# Substitutions in a minibinder against a DUF7000 protein

The target was a DUF7000 domain-containing protein, possibly a single domain of it. Its site comprised a set of strands, an adjoining tyrosine-rich loop, and a polar edge formed by a helix and further loops. Nothing here was measured: all structures and effects on binding are predictions.

Target sequence: MGSFADSMKIYQAQLQRGHIQEAYQGLMAYFRDLRAHFKQAYQEVSVSSSIYYGYMDMTYFALVPPSLQRRKLKIAIVFVHELFRFEVWLSGANRDVQTKTWRWLKESGWQKYSLASNPSAVDYVIDHVLVEAPDFRDLDALTEQIESGTLAFIREVESFFAVERGYNQSSEQS

Starting binder: DAEIVEAGFSLYYRLKRNGVDRRIRRALLNIISMLIYLFLPPEERAEYRSQLFYLFMDEADDDDDDE

Modelled complex:
Amino acid sequence: MGSFADSMKIYQAQLQRGHIQEAYQGLMAYFRDLRAHFKQAYQEVSVSSSIYYGYMDMTYFALVPPSLQRRKLKIAIVFVHELFRFEVWLSGANRDVQTKTWRWLKESGWQKYSLASNPSAVDYVIDHVLVEAPDFRDLDALTEQIESGTLAFIREVESFFAVERGYNQSSEQS
Amino acid sequence: DAEIVEAGFSLYYRLKRNGVDRRIRRALLNIISMLIYLFLPPEERAEYRSQLFYLFMDEADDDDDDE
Repeated sequence: MGSFADSMKIYQAQLQRGHIQEAYQGLMAYFRDLRAHFKQAYQEVSVSSSIYYGYMDMTYFALVPPSLQRRKLKIAIVFVHELFRFEVWLSGANRDVQTKTWRWLKESGWQKYSLASNPSAVDYVIDHVLVEAPDFRDLDALTEQIESGTLAFIREVESFFAVERGYNQSSEQS
Repeated sequence: DAEIVEAGFSLYYRLKRNGVDRRIRRALLNIISMLIYLFLPPEERAEYRSQLFYLFMDEADDDDDDE
């Protein structure tokens, strides 16, 4: 009995229930509402105009506070489908900025959130789990968890850059 | 197999060069994610998914004033 045939049986059983279709559509609708919430609540933050829905990998949108924009850094609020959790990422606008920022953080003693072990292998410099086991029964509470964690993440990053002696390194090499 | 994924990215850059609306270009990025899954073995996907990520993030800042 082949693994493909087994997978197709599982697929058929789940499609006949209809729950996967409802869950996927609901998750996408929730992400649109989440993006809209951030855009309405934080006028000084640039929020991406659309969502990357993905194909069973990740769903995300971007936030860019002015202080991070000047450093060519961006925030992503991400749902990682296989891990079934919400994460927040600090990423460079491109690979070069990401590598330079990662190196600077490592050399400057960053320790608040996990620094990527290999910034060339992932899409972030720093990542943080916002919600490990999301409860979709109370979307207002879920949004509060995501929002609170995201704001705390941004504050820690901004605070660290505000104190730094190497503040000008990124701007010289951009 | 990678040829169709590369064609997707080439189309994206052509649309961008010709000034096609960013929402349309982002829709193409979402389509390319499916091409990556369908036409590449798992060990080859990460590099292309990273390219998608940076292209999507690069366009995040540009046109928030239309909403």

The 67-residue binder laid helix 2 along the target loop carrying Y52 and Y55. Helix 3 covered the strands, with binder F53 against target Y60, A76, W89, S91 and D123. Each design was built on, and compared with, the best so far, called the template.

## Design 1: M57→L and E67→D

M57→L with E67→D left a predicted weaker binder. In helix 3, M57 had rested against target Y60, A62, K74 and A76, with a backbone hydrogen bond to K74. E67, in the tail, had no lasting contact. The variant could not be placed reliably, and neither substitution could be singled out. The template stayed.

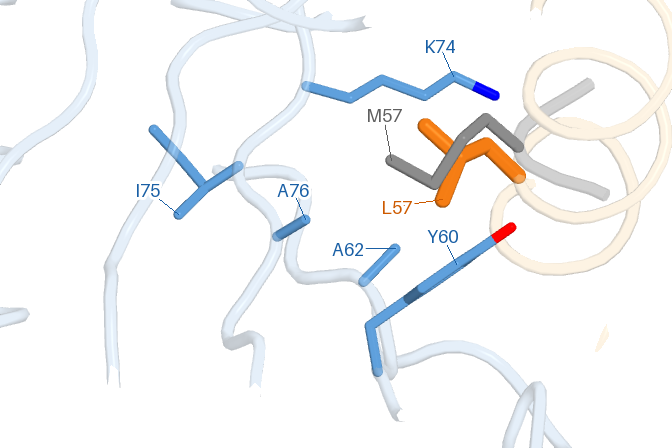
M57→L near target Y60, A62, K74 and A76, with the old side chain gray, the new one orange and target residues blue. These views use one predicted model apiece and draw its polar contacts as dashes; the description keeps to bonds found in a majority of the models.

## Design 2: Y54→N and D61→M

For Y54→N with D61→M, the computed binding outlook was strongly negative. In helix 3, Y54 had lain against target A93, N94 and R95 and hydrogen-bonded to Q98, while D61 formed a salt bridge with target K74. No dependable pose emerged. Losing both a ring and a charge pair probably explained the decline.

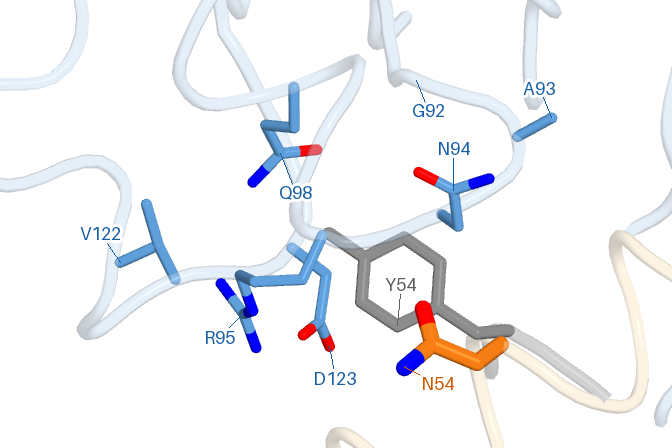
Y54→N, laid onto the template's pose, near target N94, R95 and Q98.

## Design 3: Y37→H and Y54→L

Relative to the template, Y37→H with Y54→L seemed, in the model, to disfavor complex formation. Y37 in helix 2 had leaned on target Y55. Histidine offers a smaller, more polar ring, and leucine cannot reproduce Y54's hydrogen bond to target Q98. Either could have contributed, and the pose was uncertain.

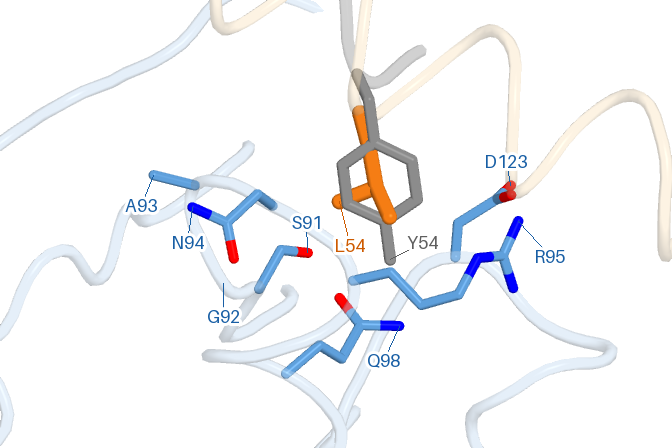
Y54→L near target A93, N94, R95 and Q98.

## Design 4: R22→Q and F56→L

The bottom line on R22→Q with F56→L was much poorer predicted binding. R22 in helix 2 had no persistent contact, whereas F56 in helix 3 had nestled among target I51, Y52 and Y60. With no reliable pose to inspect, the loss of a flat ring in this hydrophobic cluster was the likelier cause.

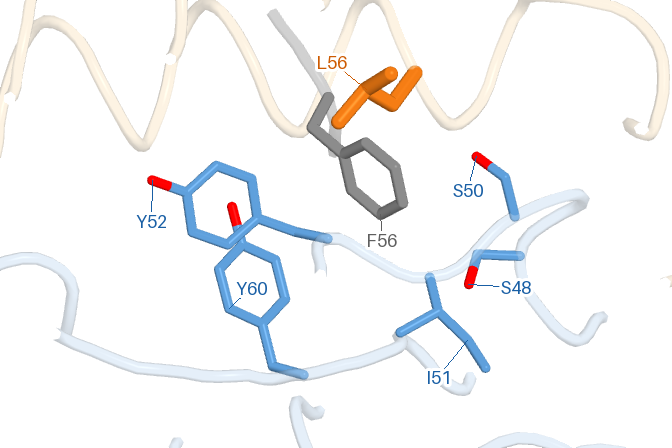
F56→L near target I51, Y52 and Y60.

## Design 5: R22→Q and Y54→L

Bearing R22→Q and Y54→L, the binder was expected to bind less strongly. Its placement was again unresolved. Y54→L had now accompanied a decline with different partners, which suggested that the target's polar edge at N94, R95 and Q98 suits a ring tipped with a hydroxyl.

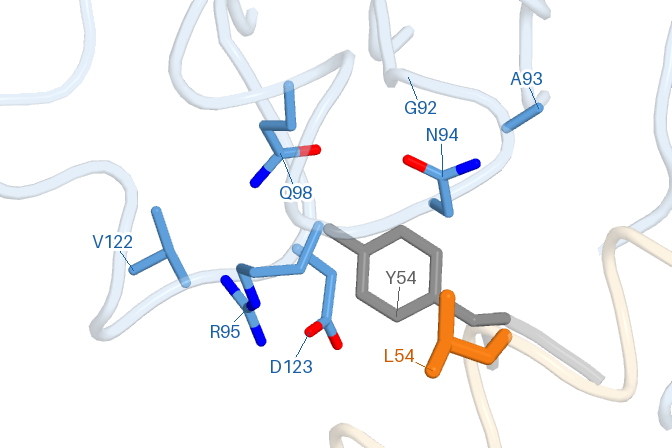
Y54→L, laid onto the template's pose, near target N94, R95 and Q98.

## Design 6: N30→F and R49→V

N30→F and R49→V were introduced, and the predicted outcome was a large decline. N30 in helix 2 had touched target Y52 and hydrogen-bonded to the backbone of target Y53, a bond phenylalanine's side chain cannot make. R49 in helix 3 had only grazed target D57 and D123. The variant had no clear pose, but N30 appeared to have had more to lose.

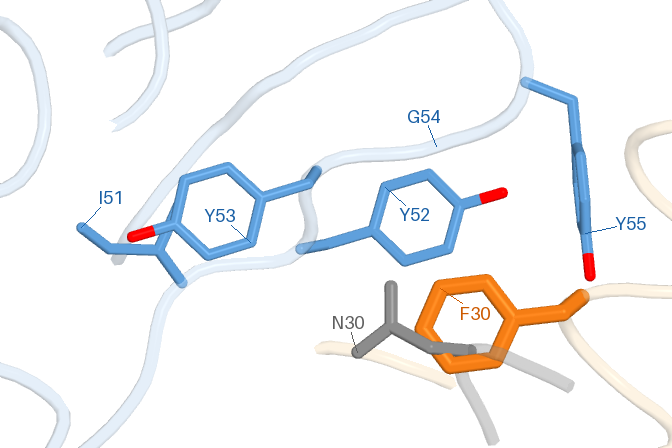
N30→F beside the target loop from I51 to Y55.

## Design 7: N30→W and M57→F

N30→W with M57→F left a much weaker binder by prediction, with no trustworthy pose. Tryptophan replaced the small amide that had bonded to the target loop, and a rigid ring replaced the flexible methionine over target Y60 and A62. Crowding was plausible at either position.

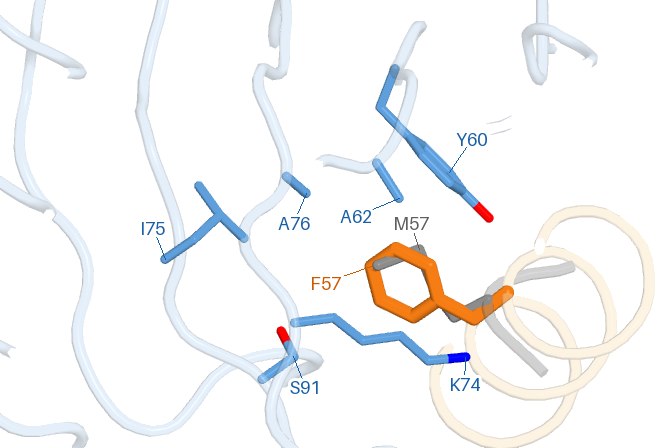
M57→F near target Y60, A62, K74 and A76.

## Design 8: F56→M and D64→G

The modelled outlook for F56→M with D64→G was strongly negative, and the pose was unsettled. Methionine kept position 56 hydrophobic but removed the ring beside target Y52 and Y60. D64 had made a backbone hydrogen bond with target K39, and glycine may have loosened that end of helix 3.

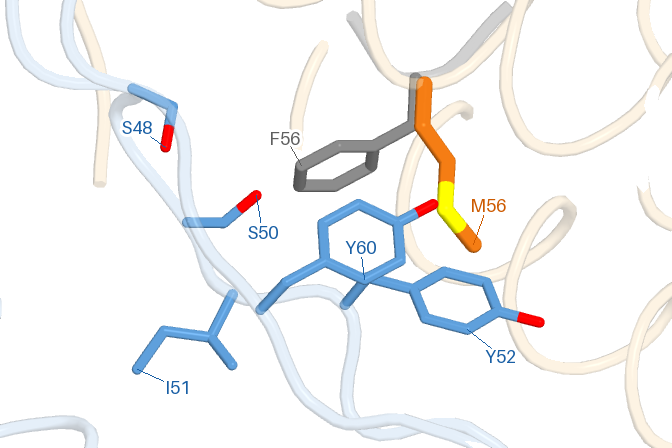
F56→M, laid onto the template's pose, near target I51, Y52 and Y60.

## Design 9: R23→G and S33→Y

Against the template, R23→G with S33→Y was predicted to disfavor the complex strongly. Both sat in helix 2, where R23 had no regular contact and S33 lay against target Y52. No convincing pose was found. Tyrosine may have been too bulky there, or glycine may have destabilized the helix.

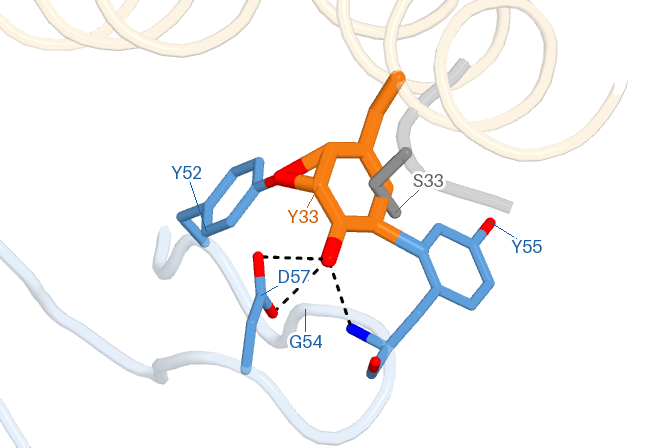
S33→Y near target Y52, G54 and Y55.

## Design 10: N30→T

The bottom line on N30→T alone was poorer computed binding. The pose became uncertain, although threonine is also small and polar. Asparagine's longer reach and amide group therefore seemed to matter for bonding to the backbone of target Y53. The starting design remained the template.

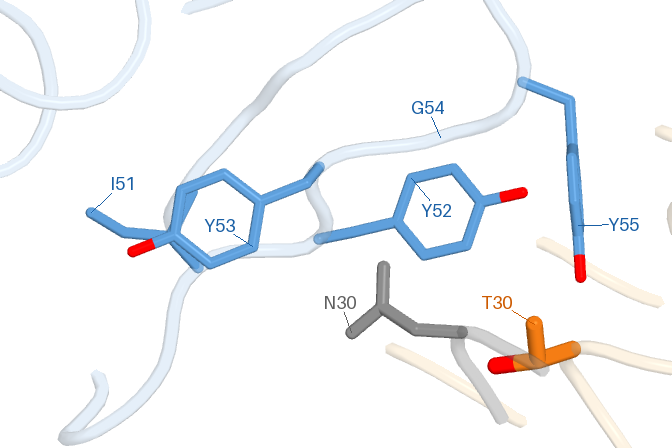
N30→T beside target I51, Y52 and Y53.

## Design 11: L52→A and A60→M

Bearing L52→A and A60→M in helix 3, the binder was predicted to bind much more strongly. Binder A52 kept leucine's contact with target Y52. Binder A60 had reached only target S48, but methionine extended to S46, V47, A62, V64 and K74 as well. Elsewhere, binder N30 gained a hydrogen bond to the backbone of target I51, and binder R49 formed a salt bridge with target D57.

A long, flexible side chain filling a partly hydrophobic recess was the likeliest explanation, though neither substitution was tried alone. This design became the template.

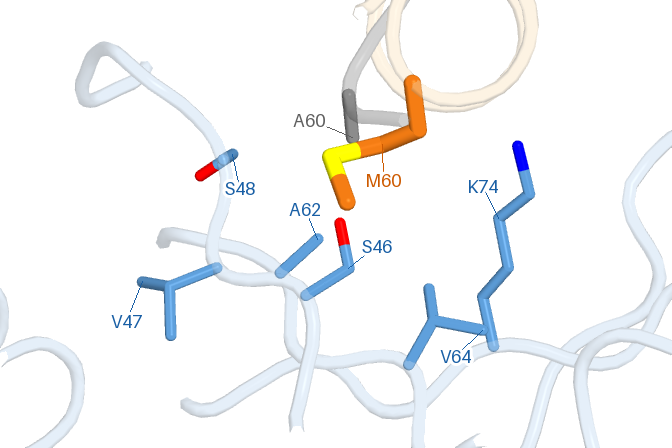
A60→M among target S46, V47, S48, A62, V64 and K74.

## Design 12: N30→R and A52→F

N30→R and A52→F were introduced, and the computed result was a steep decline. No credible pose remained. Arginine was probably too long to preserve N30's bonds to the backbone of target I51 and Y53, and phenylalanine may have crowded target Y52.

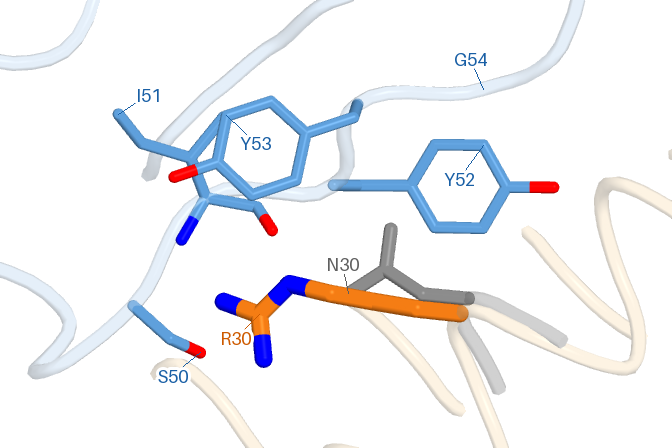
N30→R, laid onto the template's pose, near target I51, Y52 and Y53.

## Design 13: N30→V and F56→Y

N30→V with F56→Y left a far weaker binder in the model. The pose shifted. Binder V30 touched target Y52 but lost the backbone hydrogen bonds. Binder Y56 bonded to the backbone of target I51 and still met Y52, yet gave up phenylalanine's packing against S48, S50, I51 and Y60.

Binder S33, Y37 and R49 also lost contacts, while R26 and M60 gained some. The new hydrogen bond apparently did not repay the disruption, and the template stayed.

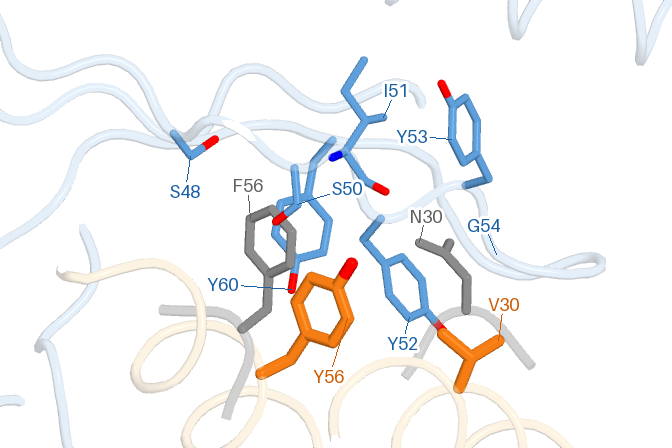
F56→Y and N30→V near target I51, Y52, Y53 and Y60.

## Design 14: R26→Y

For R26→Y, the predicted binding outlook was positive. In helix 2, arginine had hydrogen-bonded to target S49, whereas tyrosine settled against target S50. A flat ring may suit this uncharged, serine-rich stretch better than a flexible, charged chain. The substitution was carried forward.

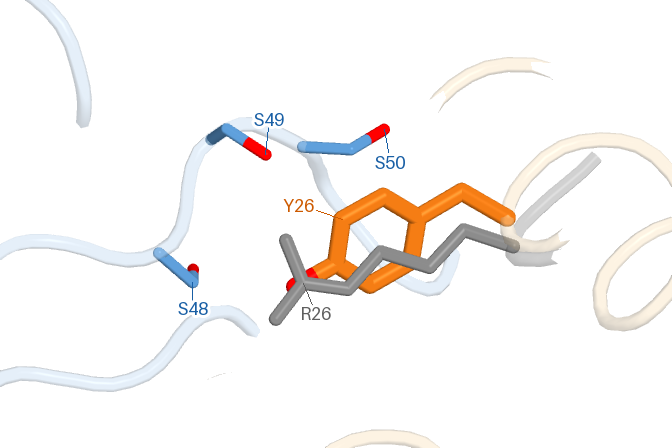
R26→Y beside target S48, S49 and S50.

## Design 15: K16→R and M57→L

Relative to the template, K16→R with M57→L seemed to favor the modelled complex. Position 16 in helix 1 had no stable target contact before or after. Binder L57 still touched target K74 but lacked methionine's backbone hydrogen bond and its contacts with target Y60 and A62, so the contacts did not explain the gain.

M57→L had accompanied a decline in design 1, so the partner substitution or the changed template may have mattered. Both substitutions were kept.

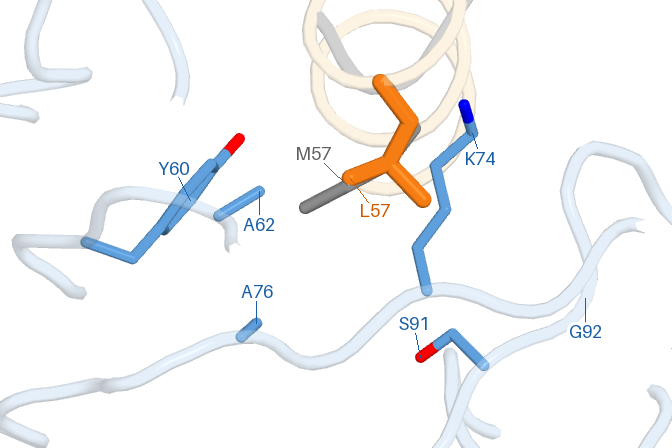
M57→L near target Y60, A62 and K74.

## Design 16: Y37→M and S50→M

The bottom line on Y37→M with S50→M was much poorer expected binding. Binder M37 kept contact with target Y55 but traded target M56 for D57. In helix 3, binder S50 had hydrogen-bonded to target R95 and D123, while methionine lay against target S120, A121 and V122 instead. Binder R49 lost its salt bridge with target D57, and binder Y54 lost touch with target D123. Disruption of this polar network probably outweighed the new packing, and the template stayed.

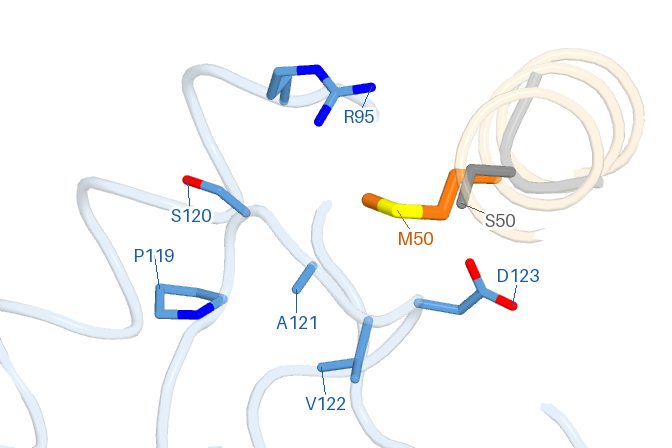
S50→M near target R95, S120, A121, V122 and D123.

## The resulting binder

Design 15 was the best overall, carrying K16→R, R26→Y, L52→A, M57→L and A60→M. It was predicted to bind far better than the start, with a confidently modelled interface.

Final binder: DAEIVEAGFSLYYRLRRNGVDRRIRYALLNIISMLIYLFLPPEERAEYRSQAFYLFLDEMDDDDDDE

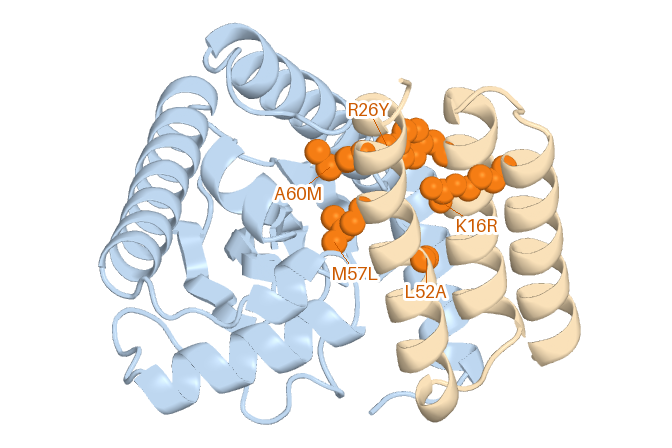
The final complex, with the target pale blue, the binder pale orange and side chains that differ from the start as orange spheres.

## What the target wants

The predictions favored a hydrophobic face on binder helix 3: F56 against target I51, Y52 and Y60, a long methionine at 60 reaching target V47, A62 and V64, and a small alanine at 52. Binder F53 covered the strands but was never varied, and leucine at 57 helped only in one context.

Along helix 2, they favored tyrosine at 26, asparagine at 30 to bond to the target's loop backbone, a small residue at 33, and tyrosine at 37 against target Y55. At the polar edges, the best design paired binder R49 with target D57, binder S50 with target R95 and D123, binder Y54 with target Q98, and binder D61 with target K74.

The predictions argued against replacing binder N30, Y54 or F56, adding bulk at 33, or trading hydrogen bonds and salt bridges for nonpolar side chains. Most of that evidence came from paired substitutions, and only the preferences at 26 and 30 were tested in isolation.